# Shaping a nanobody against the ribonuclease VapC

The target is VapC, a bacterial ribonuclease. The site spans helices and loops that mix nonpolar and charged side chains. Every structure and binding effect described here is computed, and none is measured.

Target sequence: MIVDCFIDTNVLVYAISGAPDEAEKARQAREIVARRKFGTSGQVLQEFFVVATRKIRRGISVEQALQIIDEFDDLPCVPTDAQLVREGILASQRFNISYWDGAILAAAEKLRAPILYTEDLSHDKMYGSVRVVNPFKAH

Starting nanobody, numbered sequentially along the chain: EVQLVESGGGLVQTGGSLRLSCTASGSNTSFNLMGWYRQVPGTQYELVAGINDDGDAGYEDSVKGRFTISRDNAKNTLYLQMNSLKPEDTGMYYCAGFLYSGMRTSWGQGTQVTVSS

Predicted starting complex, target first:
């Protein structure tokens, strides 16, 4: 399956936010998710579950988190295996970034996603073949 | 397909009150999140009040204590009680609902609120 982008955890978390002070970011995240042309990974879904159910002020239930994860069952999800861990480590060293960010880039590369949507990393910068875009930056 | 229809807007003097209603119809009307948005002339859209399916409500700071959001799930209706209205509350008010199923947002057509000095 060909994807237009890869989505990091923070984009999914904003997509389910009902907080008024996050309203514009939530709107922007929902537009990306609604296209249903994105990839993700086991890491992103695991992080989403933990953040959405335990760390945000207006969290969701376990049942709601499972429902949301099920909505993406037909989209590419890169599993974490030893080869992906190796590629994530190499990306973290090449770009001088955290392992966790390196693993996200490696997953995006594996799906050949041209864009990674995230609040992290440097906006509008190429990391290998992947352009990082912060969807929340004003122009 | 879901349709949201707002009502209750109008012209009111400073200090007055209005109650907005938004009725959902069609298939799959059990929204996980609902809210009232407004566009004040010269600004971006802002969420003034939101409510989840557990009834937890949140408010933009400038309306806290003056506006109350509520929903009647049996009637598929969302309400916004607006008290102590100020001219800066003038704008087009939109109802919106978000469903985790399909990850989709539905919007109403809007209702105008105008607060005169």
């Amino acid at each position: 399956m060909i994807v237009d982008c890869f989505i990091d955890t923070n984009v999914l978390v904003y997509a389910i936010s009902g907080a008024p002070d996050e309203a514009e970011k939530a709107r922007q995240a929902r537009e990306i998710v609604a296209r249903r042309k994105f990839g993700t990974s086991g890491q992103v879904l695991q992080e989403f579950f933990v953040v959405a159910t335990r760390k945000i002020r207006r969290g969701i239930s376990v049942e709601q988190a499972l429902q949301i994860i099920d909505e993406f069952d037909d989209l590419p999800c890169v599993p974490t295996d030893a080869q992906l861990v190796r590629e994530g480590i190499l990306a973290s060293q090449r770009f001088n970034i955290s392992y966790w960010d390196g693993a996200i880039l490696a997953a995006a590369e594996k799906l050949r996603a041209p864009i990674l949507y995230t609040e992290d990393l440097s906006h509008d910068k190429m990391y290998g073949s992947v352009r990082v875009v912060n969807p929340f930056k004003a122009h | 397909e879901v349709q949201l229809v707002e009502s209750g807007g109008g012209l009111v003097q400073t200090g007055g009150s209005l109650r907005l209603s938004c009725t959902a119809s069609g298939s799959n009307t059990s929204f996980n999140l609902m809210g009232w948005y407004r566009q004040v002339p010269g600004t971006q859209y802002e969420l003034v009040a939101g409510i989840n399916d557990d009834g937890d409500a949140g408010y933009e700071d400038s309306v806290k204590g003056r506006f109350t959001i509520s929903r009647d799930n049996a009637k598929n209706t969302l309400y916004l009680q607006m008290n102590s209205l100020k001219p800066e509350d003038t704008g087009m008010y939109y109802c919106a609902g978000f469903l985790y199923s399909g990850m989709r947002t539905s919007w109403g057509q809007g209702t105008q609120v105008t607060v005169s000095s």

Initially, the binder's CDR3 loop sets F98 against target R30, and Y100 and M103 against a largely hydrophobic patch around target I68. In CDR2, D53 and D56 hydrogen-bond to target Q64 and R58. Each variant is built on, and compared with, the best design so far.

## 1. N28D

Q: What does N28D in CDR1 do?

A: It outperforms the start in silico and is kept. Neither side chain holds a steady target contact. Binder M103 newly reaches target I16, but the link to this substitution is unclear.

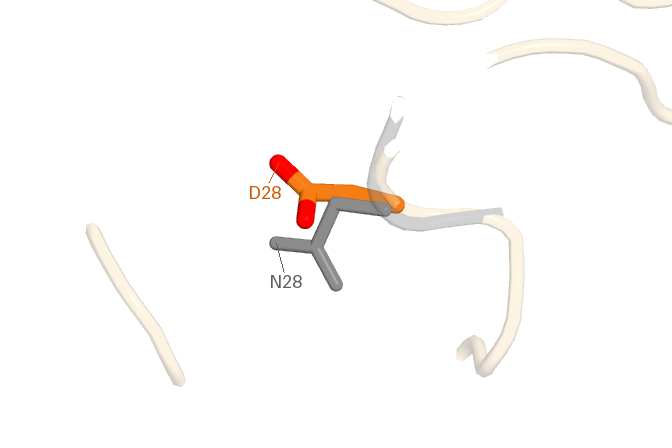
N28D, with no target residue near enough to draw; close-ups show old side chains gray, new ones orange and target residues blue. Dashes in these pictures mark polar contacts in a single prediction; the text follows the consensus of the predictions, so the two can differ.

## 2. Y59F and T105L

Q: How do Y59F in CDR2 and T105L in CDR3 fare?

A: They are expected to hurt greatly. Binder Y59 and T105 only graze target P20 and R30, yet without their hydroxyls no reliable complex emerges. Such light contacts do not explain the result.

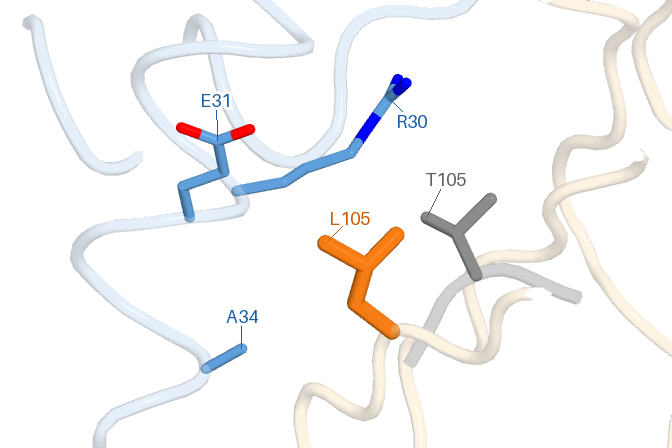
T105L near target R30, E31 and A34.

## 3. Y100D

Q: What if CDR3 takes Y100D?

A: The variant underperforms badly in silico. The tyrosine rests against target I16, Q64 and I68, while aspartate gives no dependable binding mode. A short, charged side chain probably suits those isoleucines poorly.

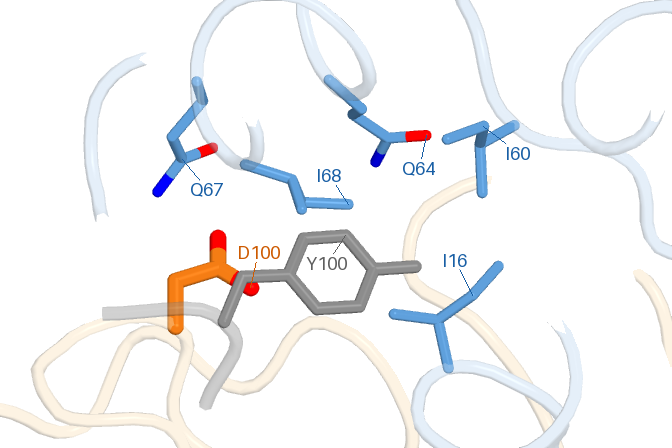
Y100D laid onto the earlier pose, with target I16, I60, Q64 and I68.

## 4. L33S and Y100F

Q: What follows from L33S in CDR1 with Y100F?

A: The pair is expected to hurt. F100 keeps the ring's contacts and adds target I60, while S33 trades leucine's contact with target G18 for a hydrogen bond to R30. The binder shifts, gaining contacts with target G18 and R27 but losing its hydrogen bonds to Q64 and R58, which may be the cost.

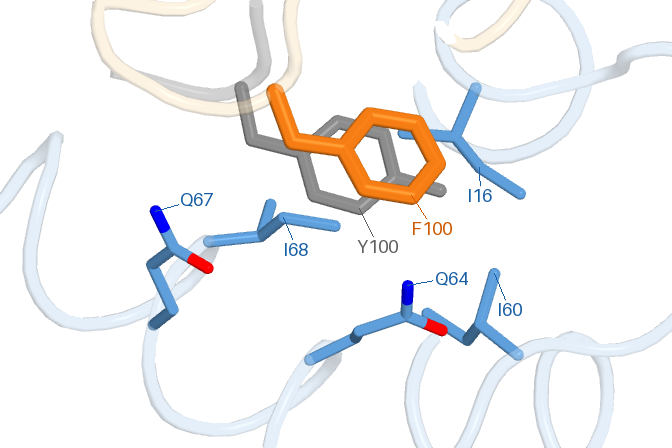
Y100F among target I16, I60, Q64 and I68.

## 5. G58D and R104S

Q: How does G58D in CDR2 work with R104S in CDR3?

A: This variant outperforms in silico, and both substitutions carry forward. Where glycine only skims the target, binder D58 meets target P20 and forms salt bridges with R57 and R58. Position 104 makes no steady contact either way, so charge pairing is the likelier cause, though it is not isolated here.

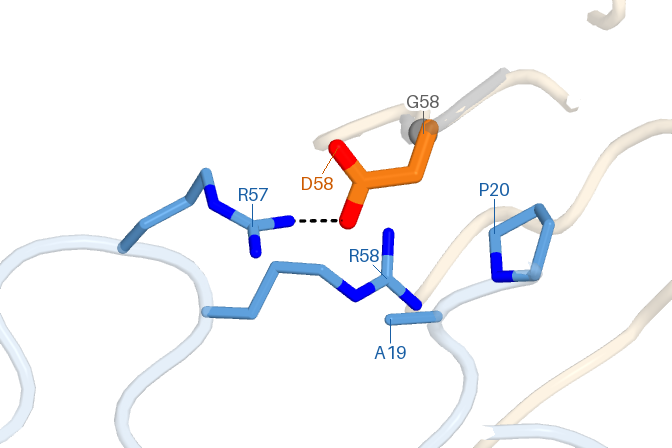
G58D beside target A19, P20, R57 and R58.

## 6. L33T and Y100F

Q: What about L33T alongside Y100F?

A: A large loss in predicted binding follows. T33 still touches target G18 and F100 adds target I60, while binder D58 loses its snug fit against target R58. These modest changes leave the size of the drop unexplained.

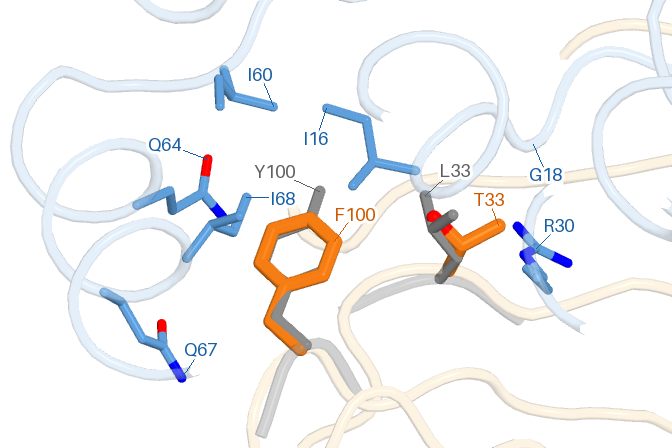
Y100F and L33T with target I16, G18, R30 and I68.

## 7. Y100Q and S101D

Q: How does CDR3 respond to Y100Q and S101D?

A: They are expected to hurt severely, and the binder finds no convincing placement. Glutamine removes the ring from the hydrophobic patch. Aspartate puts a negative charge where serine brushes target Q67 and the acidic E71. Either could be responsible.

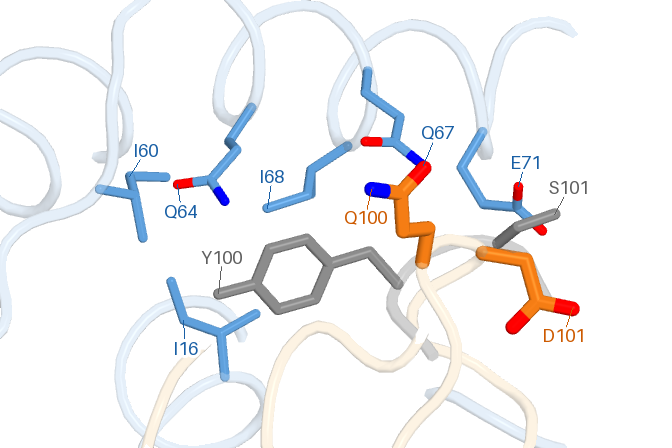
Y100Q and S101D laid onto the earlier pose, with target I16, Q67, I68 and E71.

## 8. D58Y

Q: What does D58Y do in CDR2?

A: It underperforms in silico. Tyrosine spreads across target G18, A19, P20 and R58 but gives up both salt bridges. This lone substitution suggests that charge matters more here than coverage.

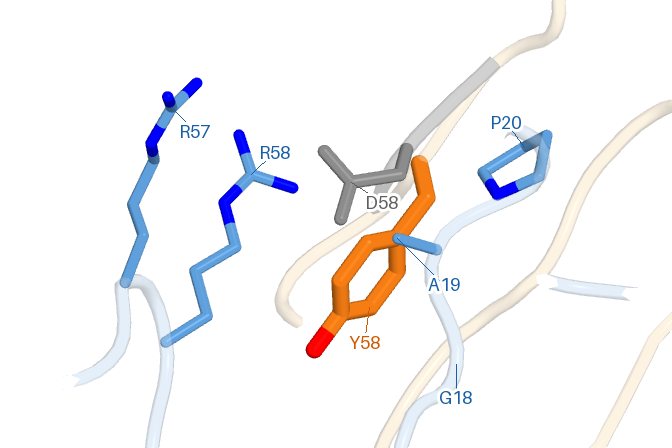
D58Y beside target G18, A19, P20, R57 and R58.

## 9. G50T and Y100L

Q: What comes of G50T in CDR2 with Y100L?

A: The variant underperforms by a wide margin in silico, with no trustworthy pose. Threonine may crowd the spot where glycine skirts target G18 and P20, or leucine may be a poor stand-in for the flat ring.

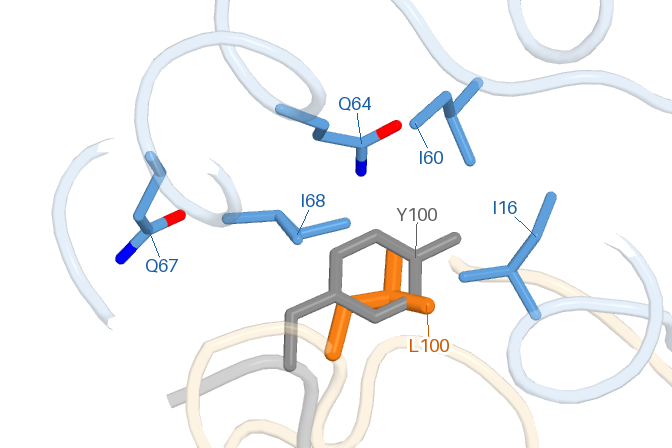
Y100L with target I16, I60, Q64 and I68.

## 10. Y100F and G102Q

Q: How do Y100F and G102Q combine in CDR3?

A: They are expected to help, and both are kept. F100 adds target I60, and the backbone hydrogen bond at binder position 102 moves from target E71 to R36. Binder L33 gains target I16 and S101 gains Q67, although binder D58 loosens against the target while keeping its salt bridges. Neither substitution earns sole credit, but this hints that changing L33 caused the earlier Y100F losses.

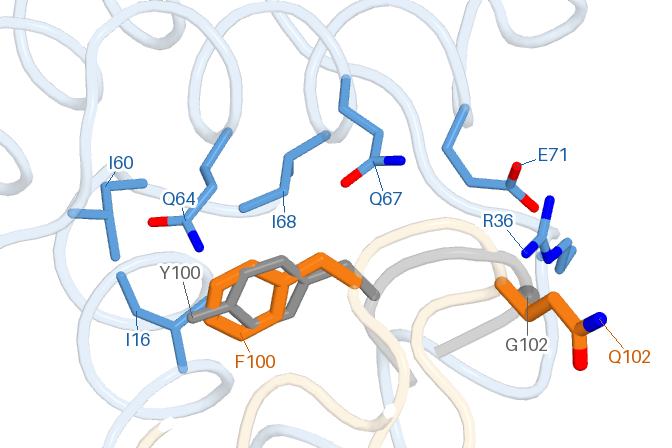
Y100F and G102Q with target I16, R36, I60, I68 and E71.

## 11. D56T and F98T

Q: What happens with D56T in CDR2 and F98T in CDR3?

A: Together they underperform sharply in silico. T98 still meets target R30, but T56 lets go of target R58, as does the backbone of binder A57. Binder D58 also nears the like-charged target D21. Losing an acid and a ring beside arginines could both matter.

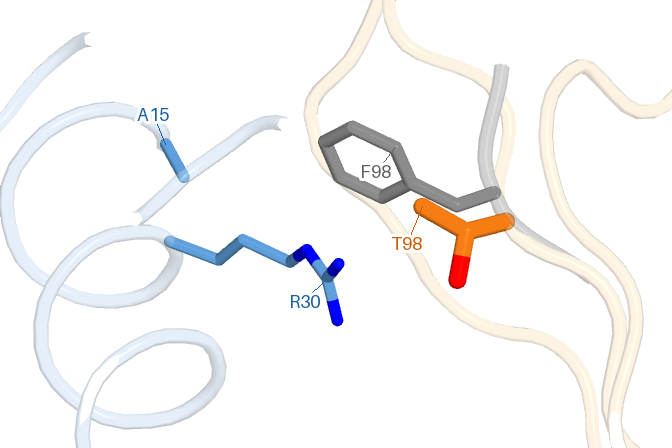
F98T with target A15 and R30.

## 12. D58S and F100Y

Q: How do D58S and F100Y fare?

A: These substitutions are expected to hurt. Tyrosine matches phenylalanine's contacts, but serine forfeits the salt bridges to target R57 and R58, and binder D56 slips off that second arginine. The missing charge is the likelier reason.

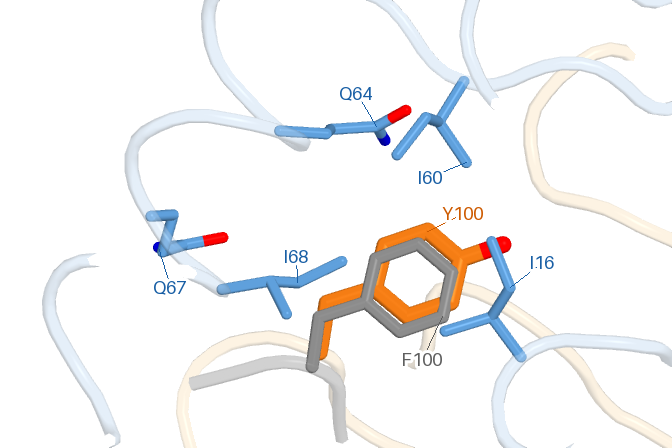
F100Y among target I16, I60, Q64 and I68.

## 13. D56F and F100L

Q: What if D56F accompanies F100L?

A: The variant underperforms heavily in silico, and its placement becomes uncertain. It removes both an acid beside target R58 and the ring on the isoleucine patch, so the blame cannot be divided.

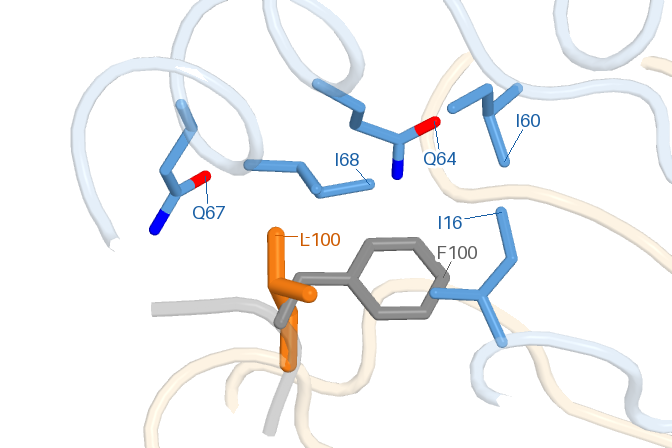
F100L with target I16, I60, Q64 and I68.

## 14. Y59E and S101Q

Q: What do Y59E in CDR2 and S101Q in CDR3 bring?

A: They are expected to hurt substantially. E59, like tyrosine, only grazes target P20, and Q101 loosens serine's contact with target Q67. Binder D56 and A57 release target R58 while binder D58 approaches target D21, suggesting a less favorable seat for CDR2.

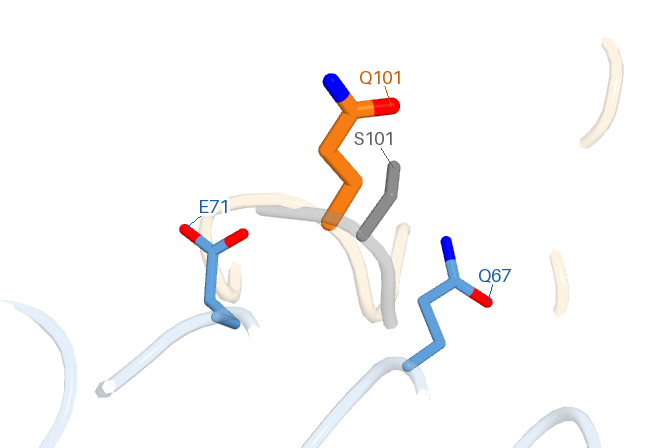
S101Q near target Q67 and E71.

## 15. F98L and S101A

Q: How does CDR3 take F98L with S101A?

A: This pair falls far behind in silico. L98 still touches target R30, and A101 swaps contact with target Q67 for a backbone hydrogen bond to R36. Binder L33 leaves target I16, and binder D58 loses its salt bridge to target R58. Leucine may also miss an attraction between the ring and R30's charge.

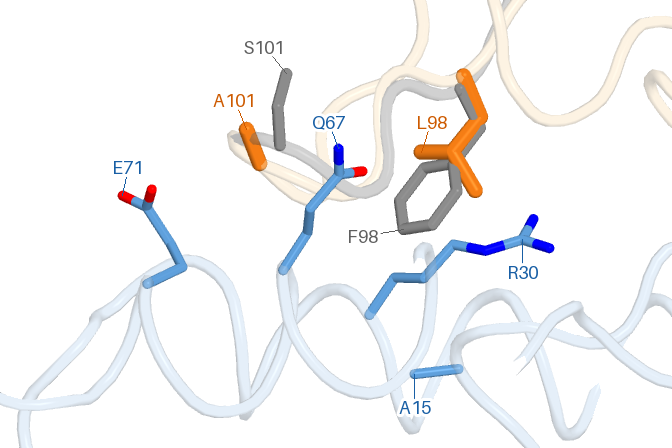
F98L and S101A with target A15, R30, Q67 and E71.

## 16. N32E and F98L

Q: What results from N32E in CDR1 with F98L?

A: They are expected to hurt badly, and no credible complex forms. Binder N32 only brushes target Q64, whereas F98 lies against target R30. Another loss without that ring suggests it matters, though the added charge may contribute.

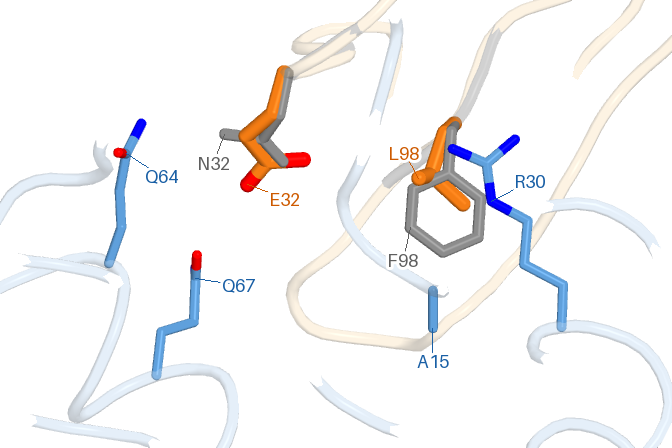
F98L and N32E laid onto the earlier pose, with target A15, R30, Q64 and Q67.

## 17. F100W and S101R

Q: How do F100W and S101R fare in CDR3?

A: The variant underperforms steeply in silico. Tryptophan reaches the same target residues as phenylalanine, but R101 merely skims target Q67 and E71, forming no salt bridge. Binder L33 loses target I16. Extra bulk may be unwelcome, though the contacts do not settle it.

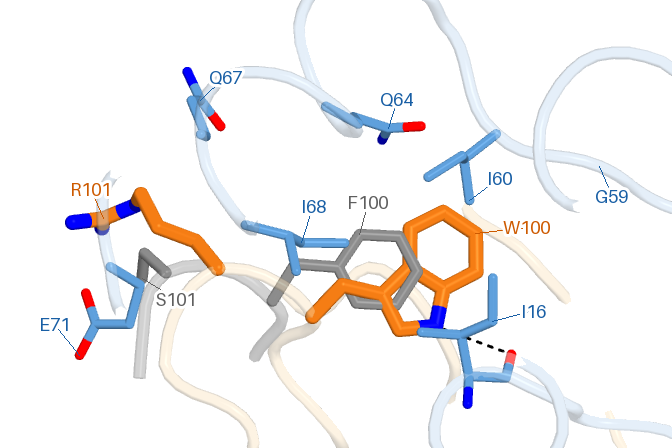
F100W and S101R with target I16, I60, Q67, I68 and E71.

## 18. N52S and D58L

Q: What do N52S and D58L do in CDR2?

A: They are expected to hurt. S52 fits closer to target R58, and L58 covers target A19, P20 and both arginines. However, the salt bridges vanish, and binder D56 and A57 detach from target R58. Nonpolar contact again seems a poor trade for charge.

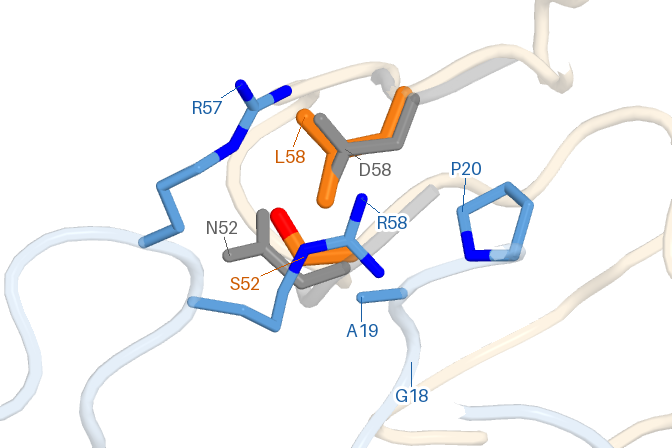
D58L and N52S with target A19, P20, R57 and R58.

## What this target wants

The best design overall is variant 10, which carries N28D, G58D, Y100F, G102Q and R104S. It far outperforms the start in silico, with a confidently predicted interface.

Final sequence: EVQLVESGGGLVQTGGSLRLSCTASGSDTSFNLMGWYRQVPGTQYELVAGINDDGDADYEDSVKGRFTISRDNAKNTLYLQMNSLKPEDTGMYYCAGFLFSQMSTSWGQGTQVTVSS

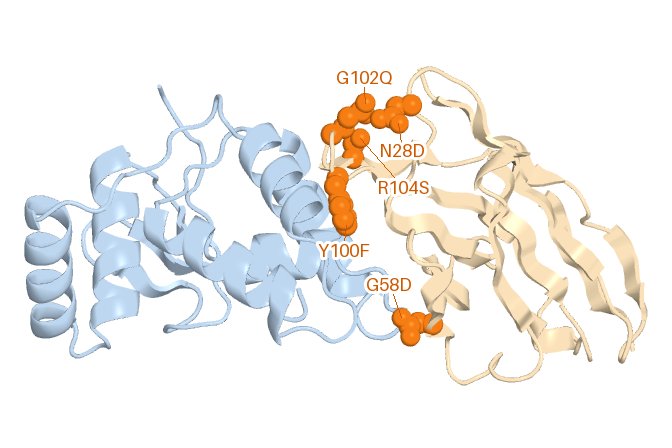
The final complex, with the target pale blue, the binder pale orange and side chains that differ from the start as orange spheres.

The predictions favor a hydrophobic CDR3 anchor: phenylalanine or tyrosine at binder position 100 against target I16, I60, Q64 and I68, with M103 covering target I16, V33, I68 and F72. They also favor an acidic CDR2, with D58 pairing with target R57 and R58, D56 alongside, and D53 hydrogen-bonding to target Q64.

On weaker evidence from paired substitutions, they favor keeping binder L33 against target I16 and G18, F98 against R30, and the small S101 against Q67. Binder Q102 contributes a backbone hydrogen bond to target R36. The predictions argue against a nonaromatic residue at binder position 100, an uncharged one at 58, or added contacts that come at the cost of the salt bridges.